# A minibinder for a DUF2750 protein

The surface we are looking at belongs to a DUF2750 domain-containing protein. It takes in a stretch of beta sheet, the nearby loops and parts of the flanking helices, with acidic side chains scattered among hydrophobic ones. Our binder is a miniprotein of 63 residues.

The target sequence: MTTANNTEQHDVILGLGAKKRLAFMFETTQQFKQVWILNDDDGCVMLTNEDDDCVPVWPTREFAQAWATGEWEGCTPKAIPTQDWINRWTPGLEDDDLLIAVFPTEDDDGTILFPDEFDTQLKMPKKKY

The starting binder: MKEDAYIRIPWNPEYWDELYEEGFTPEEVKAYRKAARVAAKEGEAAHGRERAKRWLEEYRAQQ

Structure prediction before any mutation:
Amino acid sequence: MTTANNTEQHDVILGLGAKKRLAFMFETTQQFKQVWILNDDDGCVMLTNEDDDCVPVWPTREFAQAWATGEWEGCTPKAIPTQDWINRWTPGLEDDDLLIAVFPTEDDDGTILFPDEFDTQLKMPKKKY
Amino acid sequence: MKEDAYIRIPWNPEYWDELYEEGFTPEEVKAYRKAARVAAKEGEAAHGRERAKRWLEEYRAQQ
């Protein structure tokens, strides 16, 4: 795979609909055993509305970094190992009634999941190549 | 718009462990997390560890 193909694949994946990005998210996290959030010294980035708060997550450092534009340029990607997510993030998110926004892009906030739905998918074995 | 829908929240399980080690209870830390989320939605900037401890000390004093 060439460098140009990696750039083209990045753009192709960003252009997928939310359902296909969700599949890519789980395939990638099952392979590399980590979830990416955006954060700074003051805390993590969250999506909020009147009734729901969500933690956005990305499959790779590069996709999280690509989201961090404009006002969000000061935020940096942080990898959370899947085991830490399962042990600490899932129960904490449930305790605080928070949801997860999987793989948002500039145009679309991705798929909104309950923490236990996301946790179940993280635990599934990676599909053999 | 992203600036209208996204905020920064002091939500990090590793940070909570530091607060527990300093003697704050899980109930106090949960109250702080809720208050911090409310404040952030109202436009207040998230604050670092020192301001969290001040909030917790004041909260405890009101109990």
């Amino acid at each position: 795979m060439t460098t140009a193909n990696n750039t083209e694949q990045h753009d192709v994946i960003l252009g997928l609909g939310a359902k296909k990005r969700l599949a890519f998210m789980f395939e990638t996290t099952q392979q590399f055993k980590q979830v990416w959030i955006l954060n700074d010294d003051d805390g993590c980035v969250m999506l909020t509305n009147e009734d729901d708060d969500c933690v956005p997550v990305w499959p790779t450092r590069e996709f999280a970094q690509a989201w961090a534009t404009g006002e969000w340029e000061g935020c940096t990607p942080k990898a959370i190992p899947t085991q830490d997510w399962i042990n600490r993030w899932t129960p904490g998110l449930e305790d605080d009634d928070l949801l997860i926004a999987v793989f948002p892009t500039e145009d679309d906030d991705g798929t909104i999941l309950f923490p236990d739905e996301f946790d179940t998918q993280l635990k599934m074995p990676k599909k053999k190549y | 718009m992203k600036e209208d829908a996204y905020i920064r929240i002091p939500w990090n399980p590793e940070y909570w462990d530091e607060l527990y080690e300093e003697g704050f209870t899980p109930e106090e830390v949960k109250a702080y997390r809720k208050a911090a989320r409310v404040a952030a939605k109202e436009g207040e900037a998230a604050h670092g560890r020192e301001r969290a401890k001040r909030w917790l000390e004041e909260y405890r004093a009101q109990q």

All structures and outcomes here come from computation, and no affinity has been measured. Each mutant is built on the best design so far and compared with it. We call that design the reference, and we begin with the starting binder in that role.

## The paired strand and the loop beyond it

The binder lays a strand alongside the target's sheet, then continues through a loop into its helices. We begin with Trp11Leu + Pro13Trp, which is expected to be a weaker binder. In the reference, the loop's Trp11 lies against target Met46, Trp89, Gly92, Leu93 and Leu98 and hydrogen-bonds to Asp96. Leucine reaches only target Cys44 and Trp89. The new Trp13, in the binder's first helix, keeps proline's contacts and adds target Gly92. Losing the large ring at position 11 is the likely cost, though the mutations are not separated.

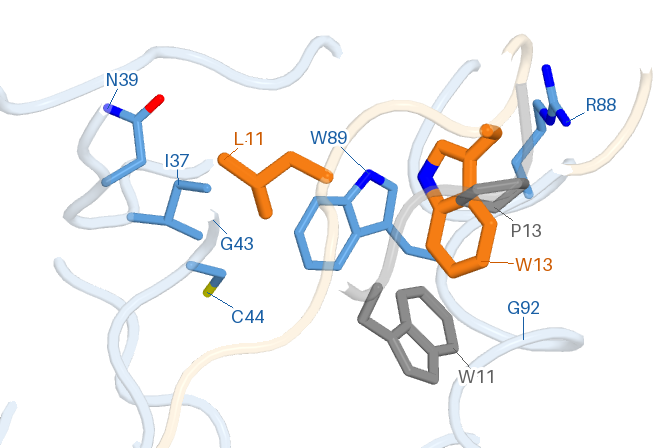
Trp11Leu + Pro13Trp near target Cys44, Arg88 and Trp89, with the old binder laid onto the new pose, old side chains gray, new ones orange and target residues blue. Only one of the repeated predictions is pictured each time, with dashes for its possible hydrogen bonds; the discussion ignores those that don't recur across predictions.

With Tyr6Phe + Ile9Val, predicted binding is essentially unchanged, and the reference stays. Both sit on the binder's strand. Phenylalanine loses the hydrogen bond to target Asp109 but keeps the ring's contacts, including Leu47, Trp67 and Trp72. Valine, like isoleucine, touches target Met46. The tyrosine hydroxyl appears dispensable.

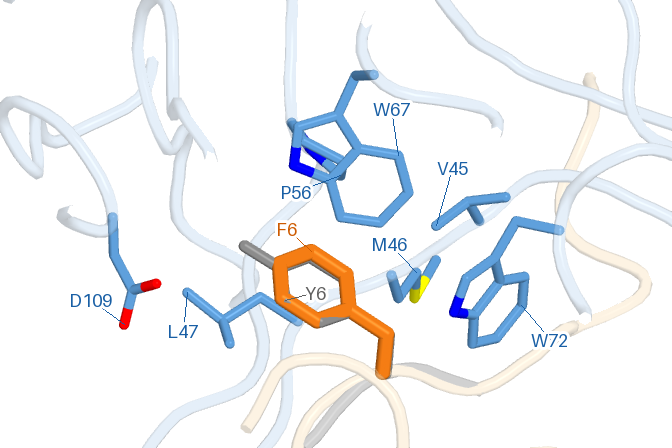
Tyr6Phe among target Leu47, Trp67, Trp72 and Asp109.

Arg8Gly + Ile9Val is predicted to be neutral and is not kept. Binder Arg8 gives up its salt bridge to target Asp40 and its contact with Trp72. The backbone hydrogen bond to target Cys44 passes from binder position 9 to Gly8, and the one to target Thr48 from binder Ala5 to Asp4. The strand seems able to slide by a residue at little cost.

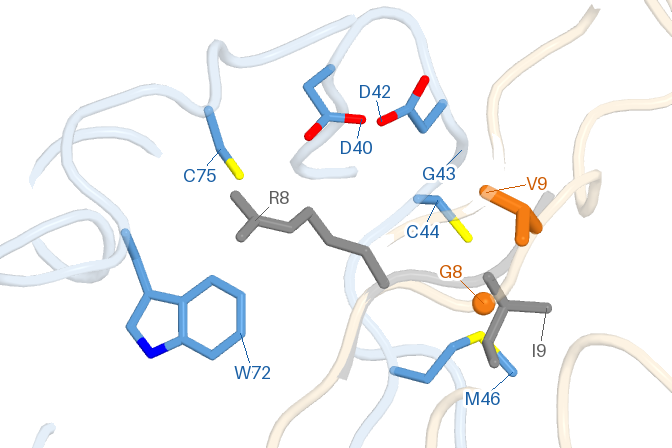
Arg8Gly + Ile9Val beside target Asp40, Asp42, Cys44 and Trp72.

Tyr6Glu + Arg37His scores below the reference. Glutamate exchanges the tyrosine's broad hydrophobic contacts for a touch on target Thr48. In the binder's second helix, His37 hydrogen-bonds to target Asp53, where arginine forms salt bridges with both Asp53 and Asp96. Either loss could matter, and both mutations make the binder more negative against an acidic surface.

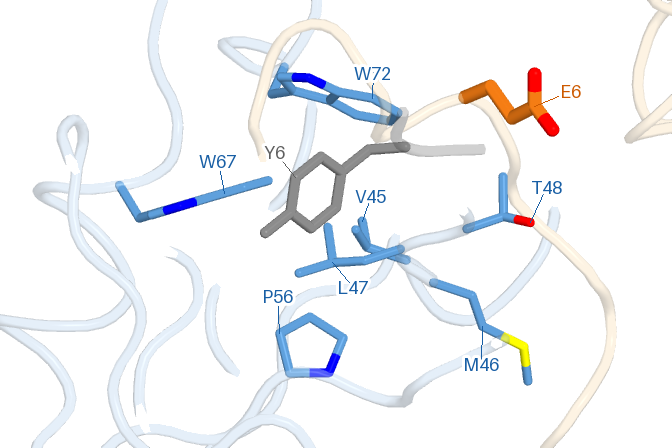
Tyr6Glu with target Leu47, Thr48, Trp67 and Trp72.

Arg8Gly + Pro10Ala is expected to enhance affinity, and it becomes the reference. Binder Gly8 again pairs with target Cys44. Ala10 makes a backbone hydrogen bond to target Asp42, which proline only grazes, while binder Tyr6 now bonds to the backbone of target Met46 and to Asp53. Alanine has the backbone NH that proline lacks, which may let the pairing extend. Since Arg8Gly brings no gain alongside Ile9Val, we can suspect Ala10 or the combination.

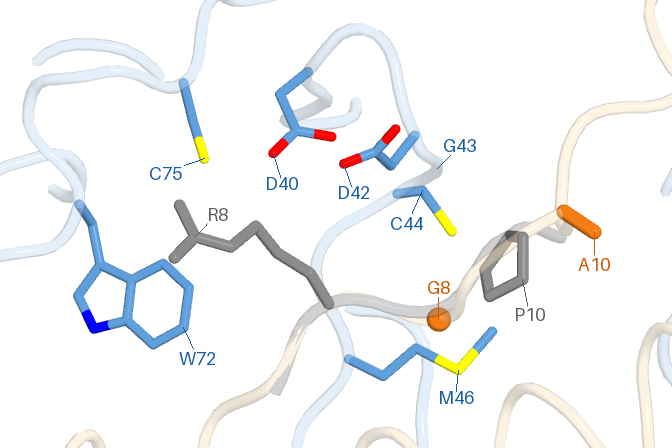
Arg8Gly + Pro10Ala along target Asp40, Asp42, Gly43 and Cys44.

## The amino terminus and the helices

Lys2His + Pro13Gln is predicted to be strongly deleterious. Near the binder's amino terminus, histidine stays against target Trp67 but loses lysine's bonds to Thr69 and Glu106. Gln13 leaves target Arg88 and Trp89, where proline rests. Nearby, binder Ala10 loses its bond to target Asp42, and binder Trp11 its hold on Met46 and its bond to Asp96. Proline's rigidity may help position that loop, though either mutation could contribute.

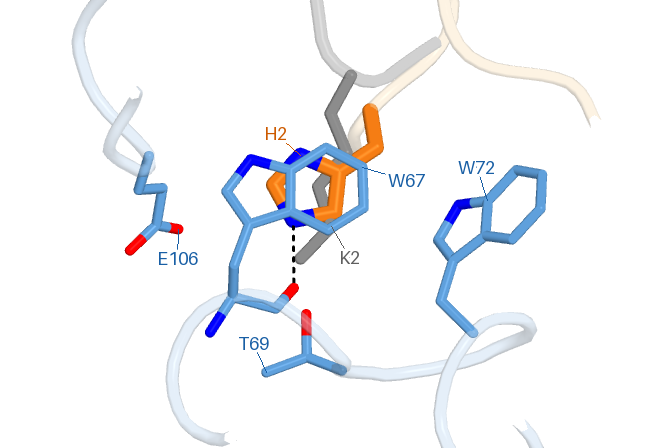
Lys2His near target Trp67, Thr69, Trp72 and Glu106.

For Glu14Leu + Lys41Arg, predicted binding is reduced. Glu14, in the binder's first helix, forms a salt bridge with target Lys78, whereas leucine finds no lasting partner. Arg41, in the second helix, preserves the bridge to target Asp53 and adds a bond to the backbone of Glu50. The lost charge pair at position 14 is therefore the more obvious suspect.

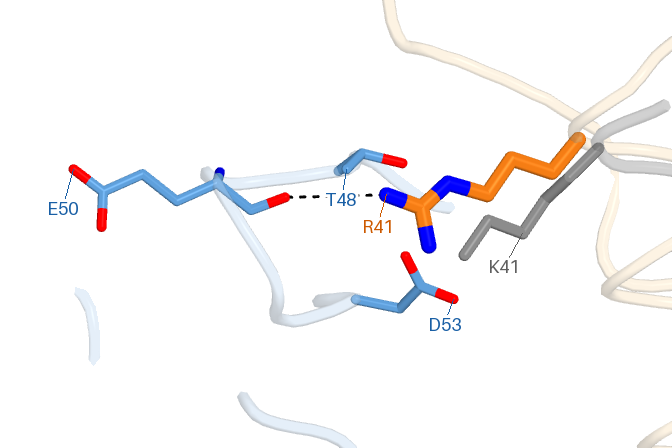
Lys41Arg beside target Thr48, Glu50 and Asp53.

Ala46Asp + His47Arg scores about level with the reference, which stays. In this binder loop, Asp46 brings a negative charge near target Asp40 and Asp42, while position 47 only brushes Asp42 with either side chain. We might expect repulsion, and the contacts do not explain why no penalty shows.

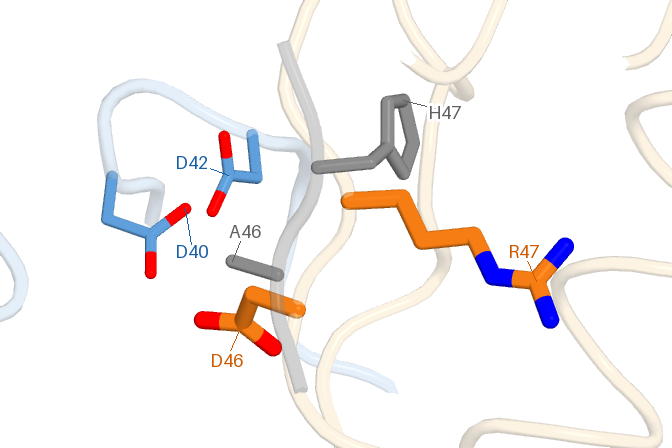
Ala46Asp + His47Arg near target Asp40 and Asp42.

Lys2Leu + Tyr6Phe is expected to be a stronger binder, and we carry both mutations forward. Binder position 2 leaves target Trp67, Thr69 and Glu106 for a different site, where leucine nestles against Leu47, Thr48, Asn49 and Cys54 and its backbone bonds to Asp109. Phe6 loses the hydrogen bond to target Asp53 but still touches it, along with Met46 and now Thr48. Burying the leucine plausibly supplies the gain. However, the earlier neutral mutant containing Tyr6Phe has a different strand pairing, so phenylalanine may contribute here.

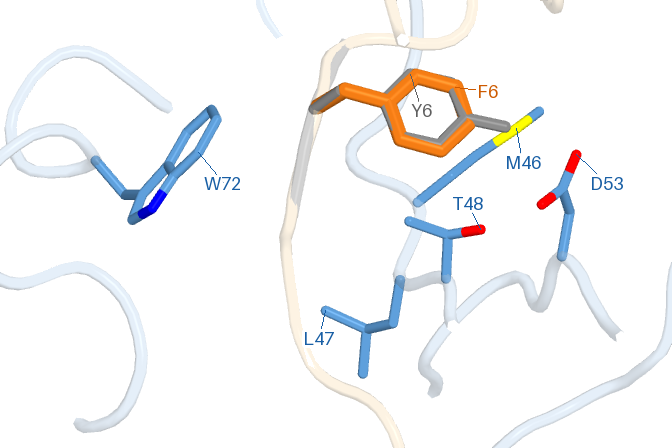
Tyr6Phe against target Met46, Thr48 and Asp53.

Met1Val + Lys41Ile scores far below this new reference. In the reference, the backbone of binder Met1 bonds to target Asn49, and binder Lys41 forms a salt bridge with Asp53. The mutant cannot be placed reliably on the target, so we have no new contacts to read. Isoleucine cannot make that salt bridge, which is one possible cause.

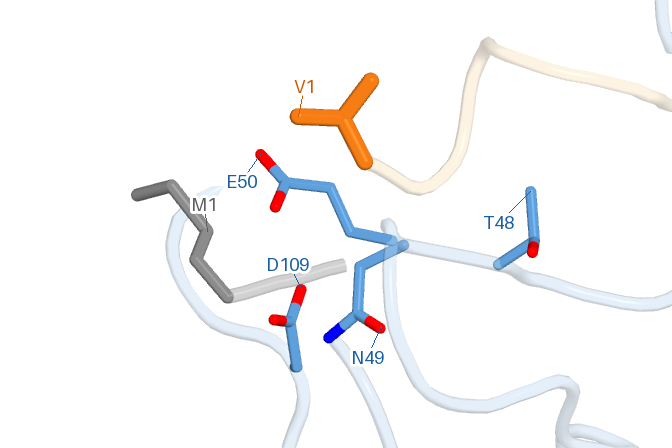
Met1Val near target Thr48, Asn49 and Glu50, with the mutant laid onto the reference's pose.

Ala10Lys + Lys30Phe is expected to reduce affinity sharply. Lys10 keeps the backbone bond to target Asp42 and adds a bond to the backbone of Asp41. In the second helix, however, Phe30 hardly reaches target Asp95, whose backbone accepts a hydrogen bond from lysine. An aromatic ring probably suits this acidic edge poorly, although the contact changes look modest for so large a drop.

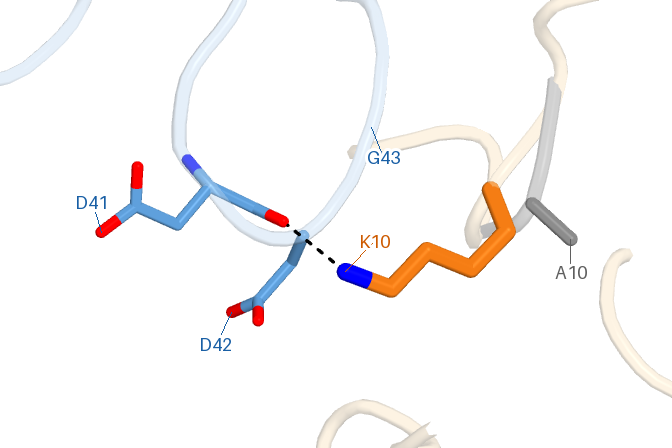
Ala10Lys beside target Asp41, Asp42 and Gly43.

Leu2Lys + Lys41Tyr is predicted to be deleterious. Binder Lys2 returns to target Trp67, Thr69 and Glu106, vacating the leucine's site. Tyr41 loses the salt bridge to target Asp53 and merely skims Thr48. The result fits a preference for leucine at position 2, for positive charge at 41, or both.

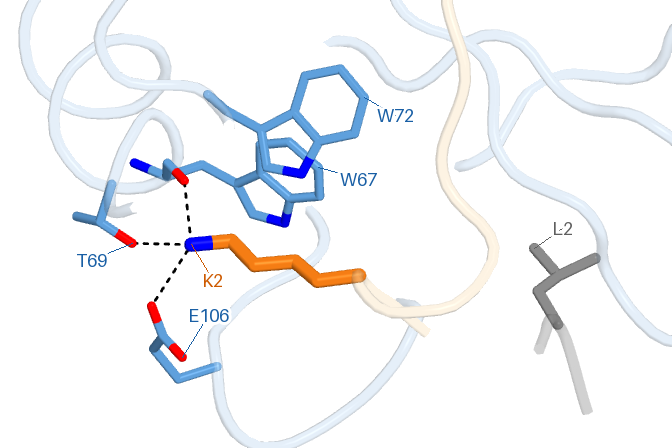
Leu2Lys near target Trp67, Thr69 and Glu106, with the old binder laid onto the new pose.

## Around target Met46 and the neighboring aspartates

With Phe6His + Trp11Phe, predicted binding is greatly reduced. Binder His6 loses the backbone bond to target Met46 and makes only glancing contact. Phe11 still meets target Trp89, Gly92, Leu93 and Leu98, but no longer Met46 or Asp96, and it has no ring NH to donate. The more polar ring at 6 and the smaller ring at 11 may each loosen the fit around Met46.

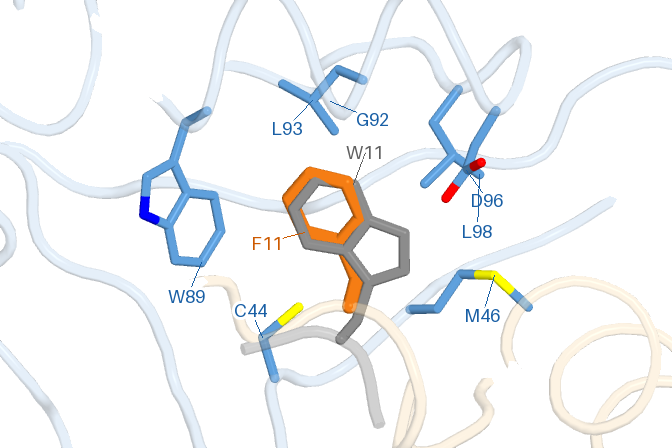
Trp11Phe among target Met46, Trp89, Leu93, Asp96 and Leu98.

Arg33Ile + Arg37Lys is expected to be a much weaker binder. In the reference's second helix, Arg33 pairs with target Asp96, while Arg37 pairs with target Asp53, bonds to the backbone of Asp96 and leans on Leu98. No trustworthy arrangement emerges for the mutant. We can only infer that removing one charge, shortening the other side chain, or both together undermine this network.

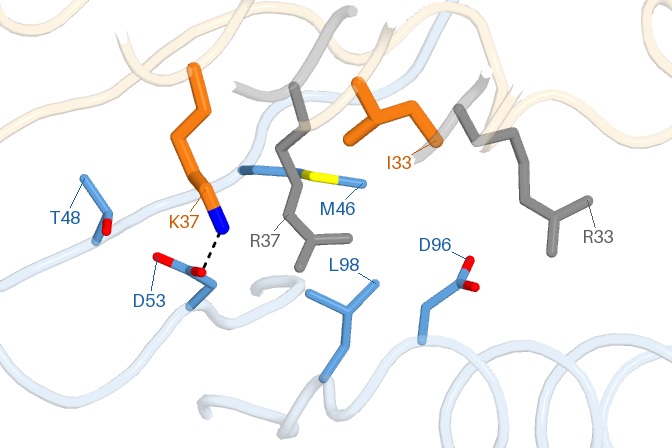
Arg33Ile + Arg37Lys with target Asp53, Asp96 and Leu98.

Pro13Tyr + Arg37Phe scores far below the reference. Binder Tyr13 touches target Arg88 but loses Trp89. Phe37 lies against target Met46, Asp53 and Leu98 without arginine's polar bonds, and binder Trp11 loses its hydrogen bond to Asp96. New salt bridges from binder Lys30 and Arg33 to target Asp95 apparently do not compensate. Either mutation could be responsible.

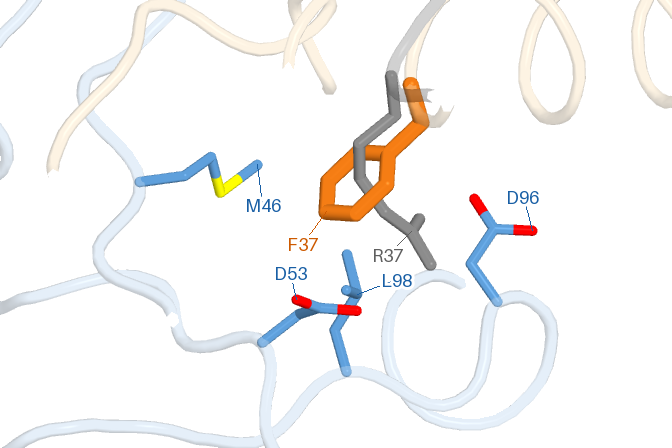
Arg37Phe beside target Met46, Asp53, Asp96 and Leu98.

Asp4Asn + Ile9Val is predicted to be neutral, leaving the reference in place. Binder position 4 bonds to target Thr48 through its backbone, which asparagine does equally well, and position 9 has little contact either way. Binder Arg37 switches its salt bridge from target Asp53 to Asp96, seemingly an even trade.

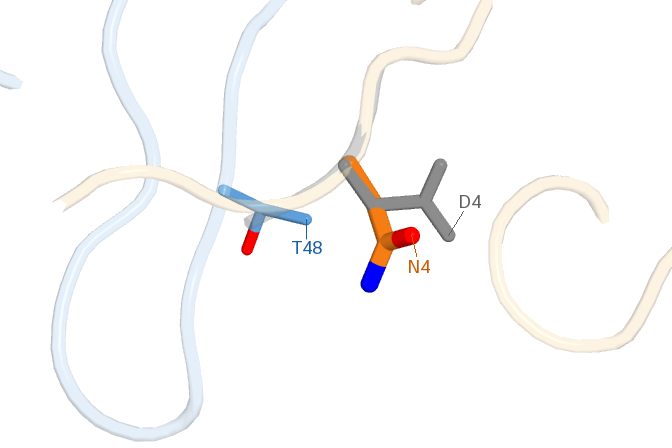
Asp4Asn next to target Thr48.

## The whole interface

The best design carries Lys2Leu + Tyr6Phe + Arg8Gly + Pro10Ala. It scores far above the starting binder, and its interface is predicted with confidence.

Its sequence: MLEDAFIGIAWNPEYWDELYEEGFTPEEVKAYRKAARVAAKEGEAAHGRERAKRWLEEYRAQQ

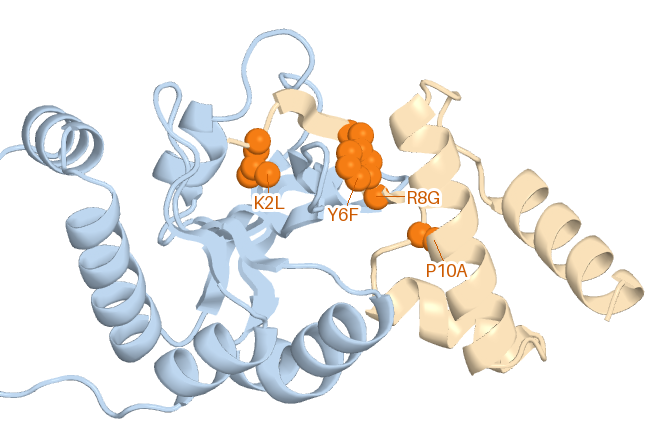
The final complex, with the target pale blue, the binder pale orange and the side chains that differ from the start as orange spheres.

So what does this target want? Our mutations all come in pairs, so preferences at single positions remain inferences. The predictions favor a binder strand whose backbone pairs with target Thr48, Met46, Cys44 and Asp42, helped by glycine at 8 together with alanine at 10. They favor leucine at binder position 2 against target Leu47 and Cys54, and phenylalanine or tyrosine at 6 against Met46. Beyond the strand, they favor tryptophan at 11, spanning target Met46, Trp89 and Asp96, and proline at 13 against Arg88 and Trp89.

Around that hydrophobic center, the predictions favor complementary charges. Binder Lys30, Arg33, Arg37 and Lys41 face target Asp95, Asp96 and Asp53, and binder Glu14 faces target Lys78. Binder positions 4, 9, 46 and 47 tolerate the substitutions tried. On these predictions, the changes to avoid are glutamate or histidine at 6, a smaller side chain at 11, a bulkier one at 13, and any replacement that strips the charge from those helical contacts.